# Designing a minibinder against ribosomal protein bS6

A binder for the exposed sheet of bS6, a protein of the bacterial small ribosomal subunit, faces a mixed chemical surface. Aromatic and aliphatic side chains lie among acidic and basic ones, so covering the greasy groups risks stripping water from the charged ones. Here a 64-residue, two-helix minibinder was mutated against that surface, each variant being made from the best design so far, called the template. All structures and binding effects described here were computed, not measured.

Target sequence: MERRSNGMNKYESIFIINPELGEEKRKEVIDKIKAVITSSGGNLLGLDEWGVRRLAYPVKGCEEGYYCFLNLEAIPAVIESLERNYRTIEEIIKYLSVRIEERKPKPKKIKPKRYRPRIKQEYGNRRYESRRYERR

Starting binder: ESLEELVRSLQDKLVYLNILAEQIVDFVREGNYKQALKSINSFIRVSRSAIFVAERIKRKIESQ

Folding the sequences together gives this model.
Amino acid sequence: MERRSNGMNKYESIFIINPELGEEKRKEVIDKIKAVITSSGGNLLGLDEWGVRRLAYPVKGCEEGYYCFLNLEAIPAVIESLERNYRTIEEIIKYLSVRIEERKPKPKKIKPKRYRPRIKQEYGNRRYESRRYERR
Amino acid sequence: ESLEELVRSLQDKLVYLNILAEQIVDFVREGNYKQALKSINSFIRVSRSAIFVAERIKRKIESQ
């Protein structure tokens, strides 16, 4: 396809598994989460298991949790599916996902810079002389 | 995106940053510098994104 991301956004996500879960069942939970991402068309960039760590505050009677960190590229529908699975899997006691909004990369090398100065807000046009000054 | 959604996004990022900060401390104490660096890099990315979102909130309020 002409676009690699196809409208994809970058996300990071942490999910925390009940620390009393046995290793085999924990692996099954992790594998299911990976499968949700890939089968929904997301691109799993990495998954790190941080292991059992203390929670900042007790969650569902647990003072510890098995932390998993992942990052991915996905359209919003994939992250919604991922979080739906987080909510329905009983062994996952807590989760949080965030979108990583990034500034556009540097200007095109061949094309001119943006059509107007970086002062796009009405606020920045109060001092046209300071616009020249700000251009450092 | 609505103003309410942007503000919620900012709040979620701050909660996420707090988790990362706690993990960075722990990884450094454990000598696990590989994971500490990964967590620091995540912290930097999320922080930059939070600033970007905050700027969008500011602009959205100013344009009302």

## 1. F27Y/R45L

Binder F27, on helix 1, rested against target W50 and R53, while R45, on helix 2, formed a salt bridge with target E12. F27Y/R45L yielded a binder predicted to grip far less firmly than the template. It could not be placed reliably on the target. Losing the salt bridge was a plausible cause, but the two mutations were not separated.

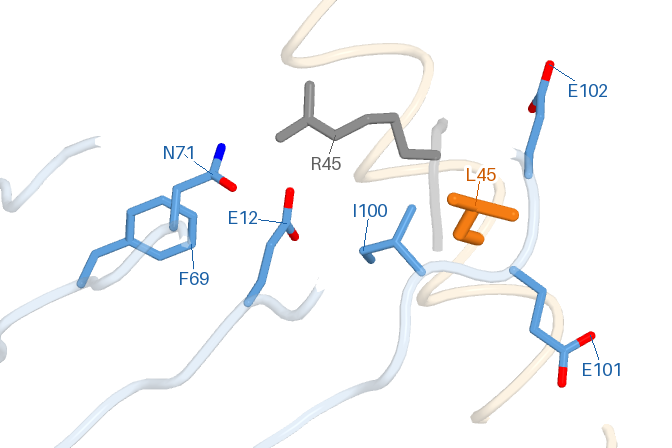
R45L near target E12, F69 and N71, with the old side chain gray, the new one orange and target residues blue. The close-ups each come from a single predicted structure, whose polar contacts are dashed; only those that persist from model to model count as bonds in the text.

## 2. N41R/V53R

On helix 2, N41 had no lasting target contact and V53 leaned on target E101. After N41R/V53R, the binder was predicted to bind more loosely. Its new R53 paired with target E101 but lay near target R99, and binder K13 lost its own bridge to E101. The arginine probably just displaced an existing charge pair while adding repulsion. Binder R41 found no partner.

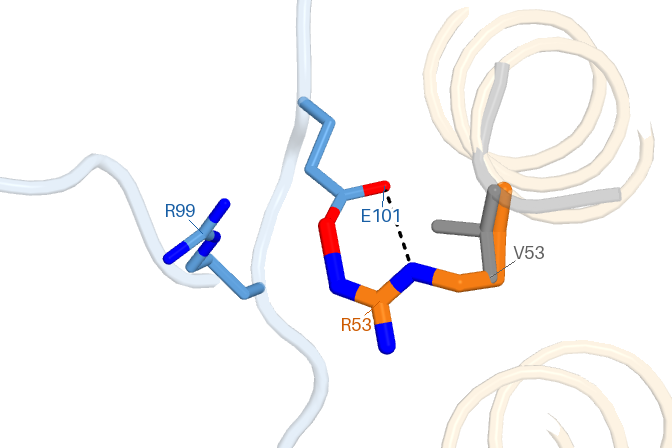
V53R beside target R99 and E101.

## 3. S9V/D12Y

On helix 1, S9 grazed target E101 and D12 lay against target L96. In the predictions, S9V/D12Y underperformed the template by a wide margin. No dependable pose emerged, so contacts could not explain the loss.

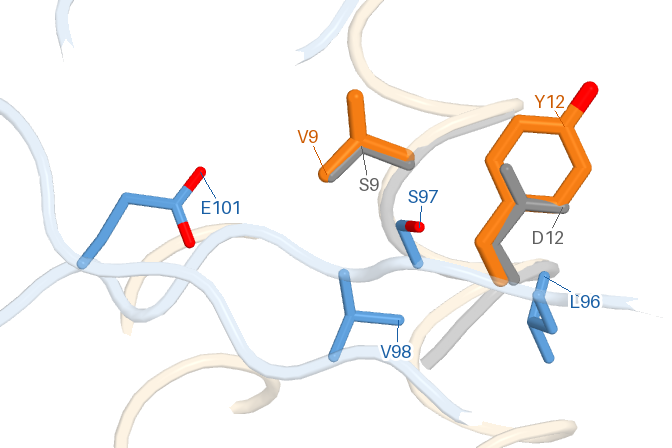
S9V/D12Y laid onto the template's pose, with target L96, S97, V98 and E101.

## 4. R45N

The binder was altered by R45N alone, replacing the helix 2 arginine that paired with target E12. Its modelled grip was thereby greatly loosened. The binder adopted a different pose, in which N45 only brushed target E12 and I100. Short, neutral asparagine apparently could not replace a charge pair that helped position the helix, which also fitted the result of variant 1.

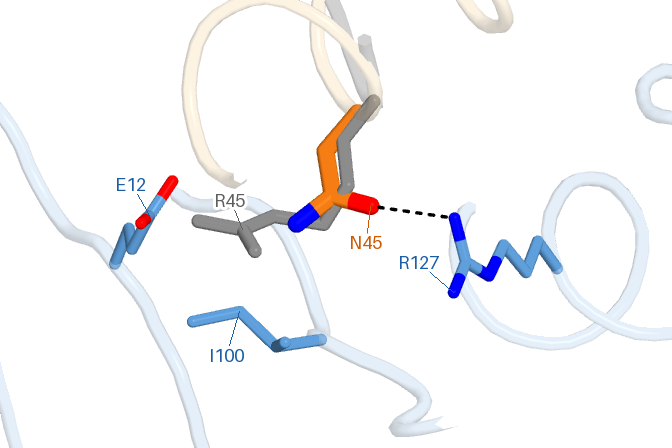
R45N with target E12, I100 and R127, the old binder laid onto the new pose.

## 5. E30D/R56G

E30, on helix 1, formed a salt bridge with target R53, and R56, on helix 2, scarcely reached target E101. E30D/R56G yielded a binder expected to grip about as firmly as the template, which was kept. The shorter D30 only skimmed target R53, and G56 made no steady contact, suggesting that neither original interaction mattered much.

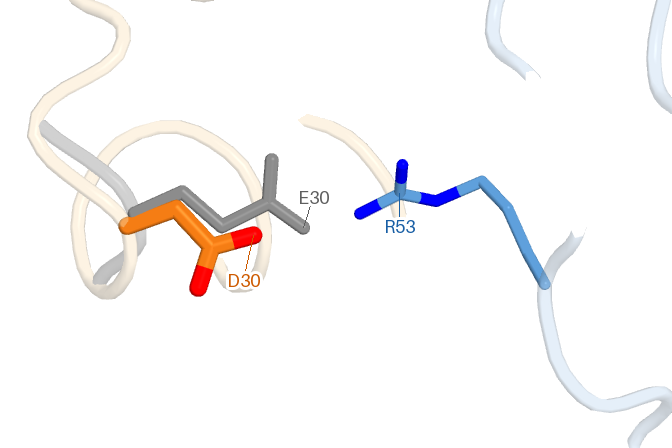
E30D beside target R53.

## 6. S42K/F52H/V53R

Along helix 2, S42 hydrogen-bonded to target E12 and touched F69, F52 covered target E101 and R103, and V53 also met E101. After S42K/F52H/V53R, the binder was predicted to bind far more loosely. With no reliable pose, the cause stayed unclear, although lysine may have been too large for the serine's space.

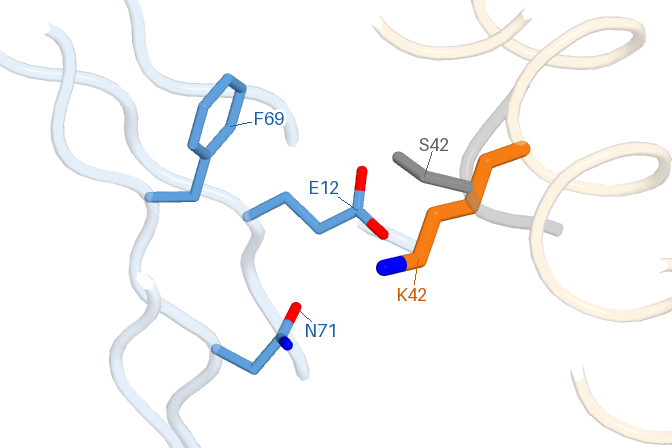
S42K among target E12, F69 and N71.

## 7. Q23A

Q23, on helix 1, lay against target W50 and R53 and hydrogen-bonded to the latter. Q23A outperformed the template in the predictions and took its place.

Binder A23 kept the contact with target W50. Binder Y16 now reached target F69, and new hydrogen bonds involving backbone atoms linked binder E22 to target R53 and binder S49 to target R99. Binder E30 lost its salt bridge. The smaller side chain probably let the helix settle more closely over the tryptophan.

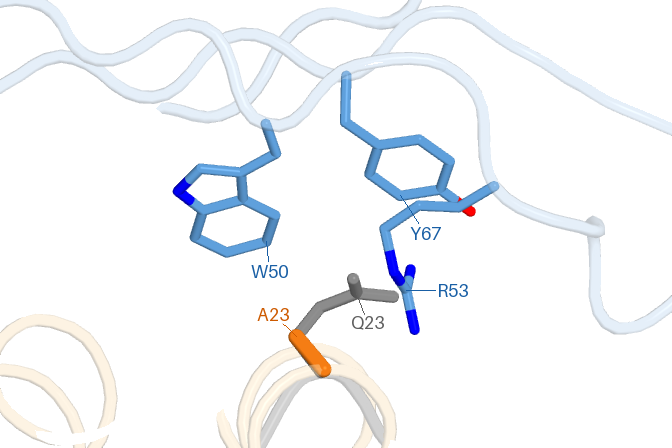
Q23A with target W50, R53 and Y67.

## 8. S42A

The new template was altered by S42A, removing the hydroxyl that bonded to target E12 beside F69. Its predicted grip was thereby greatly loosened. Binder A42 hardly met E12, the pose shifted, and binder E22 lost its bond to target R53. Since only a hydroxyl had been removed, its hydrogen bond was probably an important anchor.

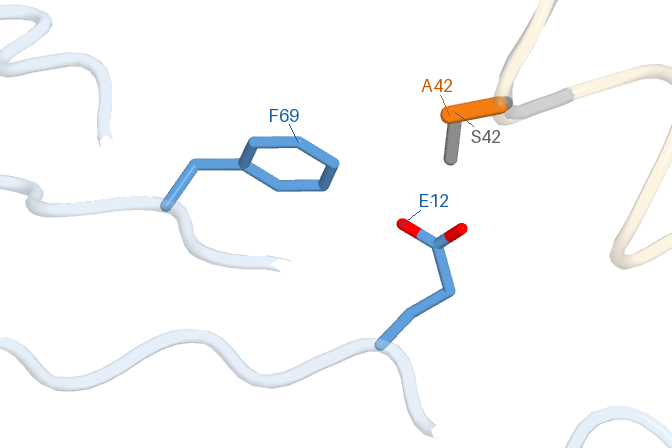
S42A with target E12 and F69, the old binder laid onto the new pose.

## 9. D26Q/Q35N

D26, on helix 1, paired with target R53, while Q35, on helix 2, brushed target D48 and W50. D26Q/Q35N yielded a binder computed to grip about as firmly as the template, and was not carried forward.

Binder Q26 hydrogen-bonded to target R53 and the backbone of R54. As the pose shifted, binder S9 gained a bond to target E101, while the backbone bonds gained in variant 7 disappeared. Gains and losses seemingly cancelled.

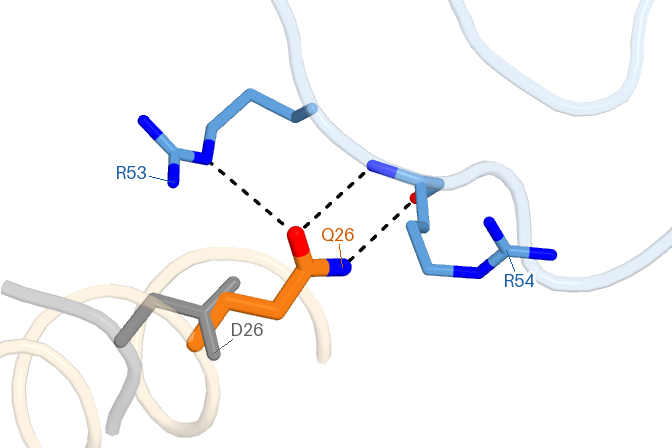
D26Q beside target R53 and R54.

## 10. S42R

Binder S42, which contacted target E12 and F69, was changed to arginine. After S42R, the binder was expected to bind more loosely. Yet R42 formed salt bridges with target E12 and D48, bonded to N71 and still touched F69, while binder E22 lost its bond to target R53. The added contacts did not explain the result; confining and desolvating a long, charged side chain may have cost more than they returned.

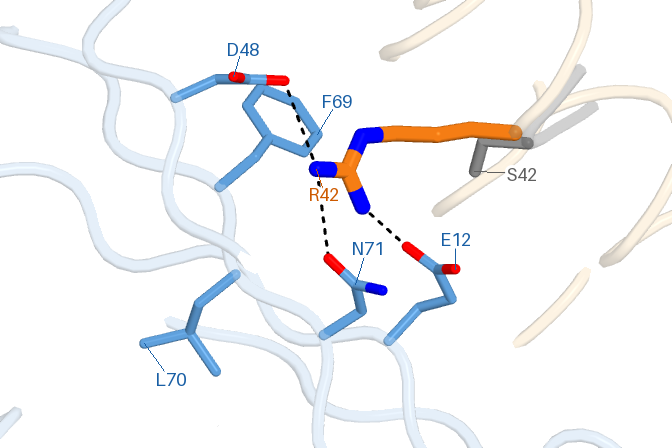
S42R among target E12, D48, F69 and N71.

## 11. E1D/L20E

E1, at the binder's N-terminus, had no steady partner, and L20, on helix 1, rested on target W50. E1D/L20E underperformed the template in the modelling. Binder D1 remained free, while E20 still met W50 but came close to target E12. Replacing a hydrophobic side chain with an acid next to another acid was the likely cost.

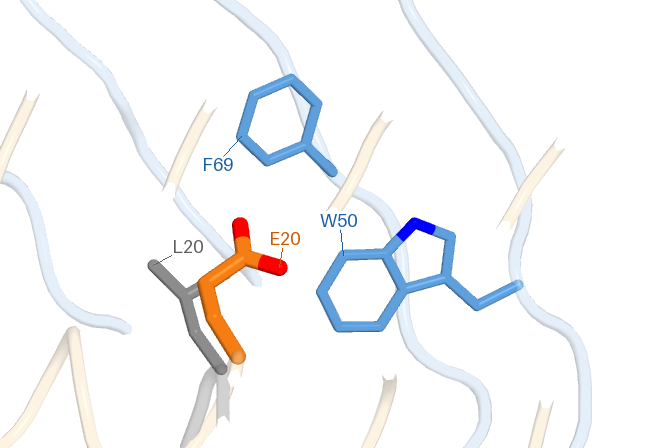
L20E with target W50 and F69.

## 12. E1Q

The binder was altered by E1Q, neutralizing a terminal side chain with no lasting target contact. Its predicted grip stayed about as it was, and the template was retained. Binder Q1 also found no partner. Binder S49 lost its bond to the backbone of target R99, evidently at little cost.

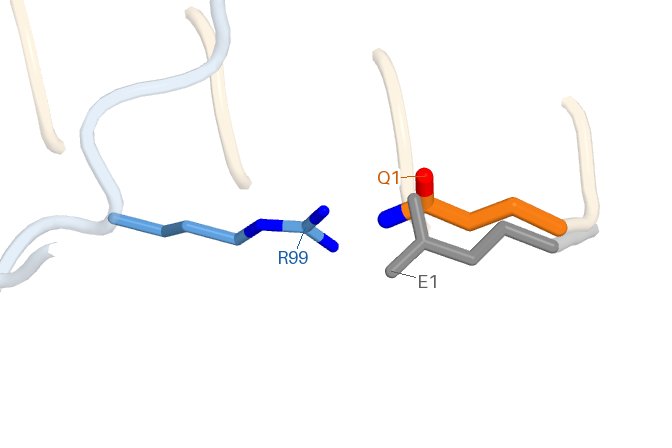
E1Q shown with target R99.

## 13. K38I/S42N

On helix 2, K38 formed a salt bridge with target D48, and S42 bonded to target E12. K38I/S42N yielded a binder predicted to grip far less firmly. Binder I38 only grazed D48, and N42 lay against target E12 and F69 without the hydrogen bond. Losing both polar links probably outweighed contacts gained on helix 1, though each mutation's share was unknown.

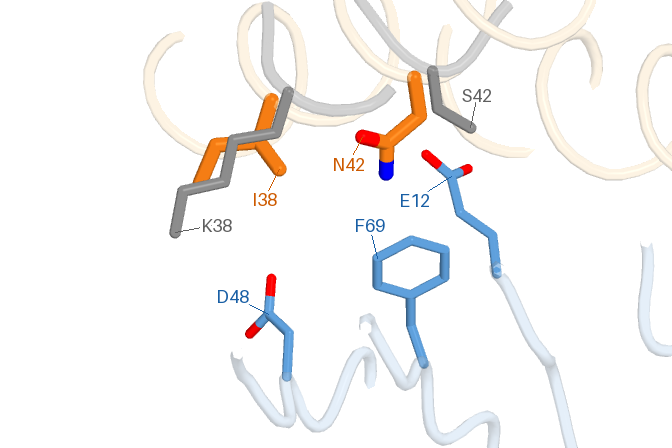
K38I/S42N with target E12, D48 and F69.

## 14. Y16F/F52L

Y16, on helix 1, sat among target E12, S13, I14, F69, L96 and V98, while F52, on helix 2, covered target E101 and R103. After Y16F/F52L, the binder was predicted to bind more tightly and became the template.

In a shifted pose, F16 kept the same neighbours and L52 additionally reached target E102. Binder Q35 settled against target D48, while S49 lost a hydrogen bond to target E101. Phenylalanine may have avoided burying a hydroxyl, or leucine may have fitted the loop better; neither was tested alone.

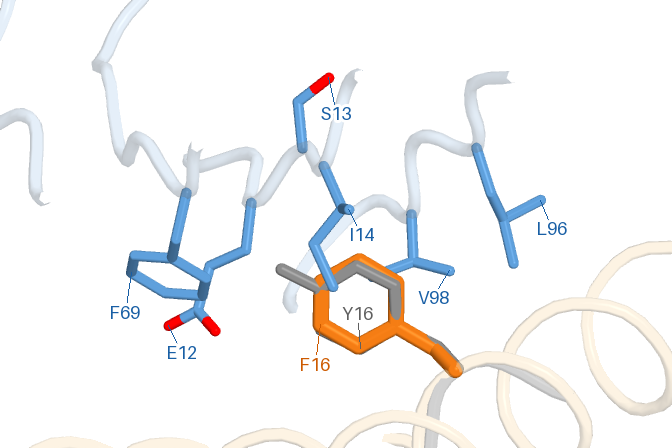
Y16F with target E12, I14, F69, L96 and V98, the old binder laid onto the new pose.

## 15. D12K/L52Y

Binder D12 touched target L96, and binder L52 lay along the target loop from E101 to R103. D12K/L52Y fell far short of the template in the predictions. No trustworthy pose was found, leaving open whether the charge reversal, the bulkier ring or both were responsible.

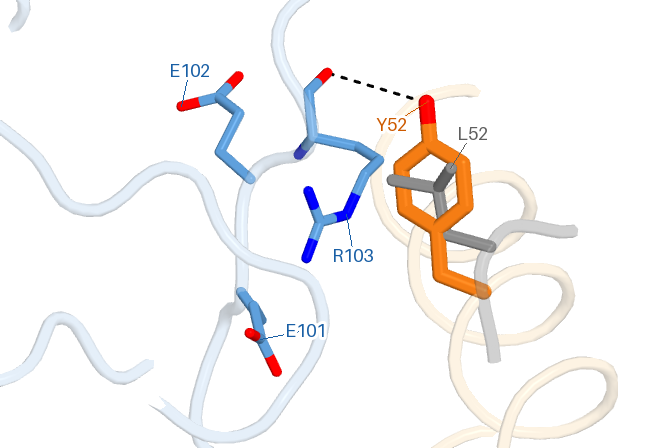
L52Y beside target E101, E102 and R103.

## 16. A23L/F27Y/K58M

On helix 1, A23 and F27 both touched target W50, whereas K58, on helix 2, had no steady contact. The binder was altered by A23L/F27Y/K58M, and its modelled grip was thereby loosened.

Binder L23 and Y27 still met W50, L23 also reached target R53, and M58 stayed free. The pose shifted, and binder Q35 came off target D48. Renewed bulk at position 23 may have undone the close fit of alanine, although the other mutations could have contributed.

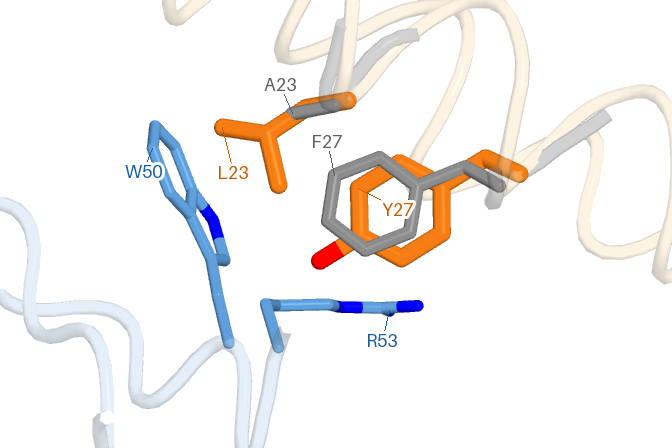
A23L/F27Y with target W50 and R53.

## 17. Q35M/S39T/S49A

On helix 2, Q35 rested on target D48 and S39 skimmed target W50. Binder S49 lay against target I100 and E101 and bonded to the backbone of R99 and E101. Q35M/S39T/S49A yielded a binder predicted to grip more firmly, which became the template.

Binder M35 kept the D48 contact, T39 now pressed against W50, and A49 stayed on I100 and E101 without hydrogen bonds. Added nonpolar packing probably outweighed the lost bonds, but no single mutation could be credited.

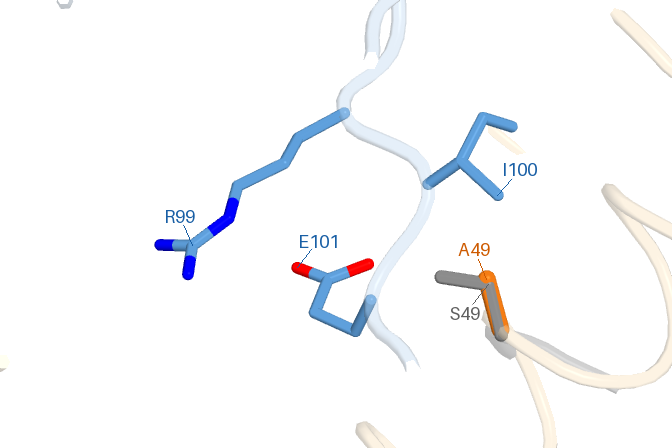
S49A beside target R99, I100 and E101.

## What the predictions favored

The best design was variant 17, which carried Y16F/Q23A/Q35M/S39T/S49A/F52L. It was predicted to bind far better than the starting binder, and its interface was modelled with confidence.

Final binder: ESLEELVRSLQDKLVFLNILAEAIVDFVREGNYKMALKTINSFIRVSRAAILVAERIKRKIESQ

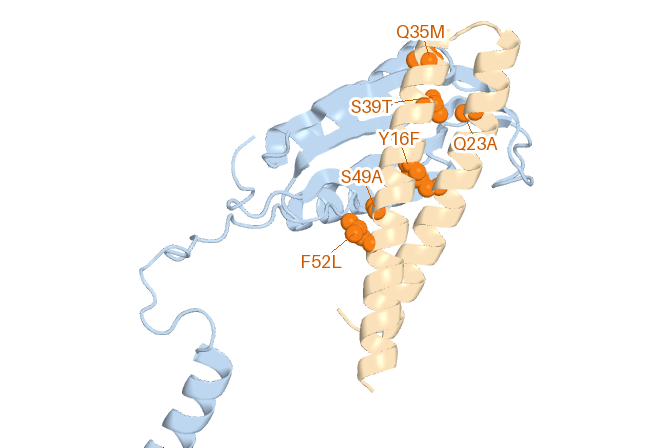
The final complex, with the target pale blue, the binder pale orange and side chains that differ from the start as orange spheres.

The predictions favored a nonpolar face against the target's sheet. Binder F16 and I19 covered the patch around target I14, while L20, a small A23, F27 and T39 surrounded target W50. Modest nonpolar side chains at binder positions 49, 52 and 53 suited the target loop from I100 to R103. Of these choices, only A23 was tested alone.

They also favored specific polar partners for target E12: serine at binder position 42 and arginine at 45. Every variant that changed either had weaker predicted binding. The salt bridges from binder K38 to target D48 and from binder K13 to target E101 seemed worth keeping, on less direct evidence, whereas those to target R53 appeared replaceable.

The changes to avoid were removing the hydroxyl or adding bulk at binder position 42 and giving up the arginine at 45. Combined mutations also argued against an acid at binder position 20, an arginine at 53, a large side chain at 23, tyrosine at 27 or 52, and replacing D12.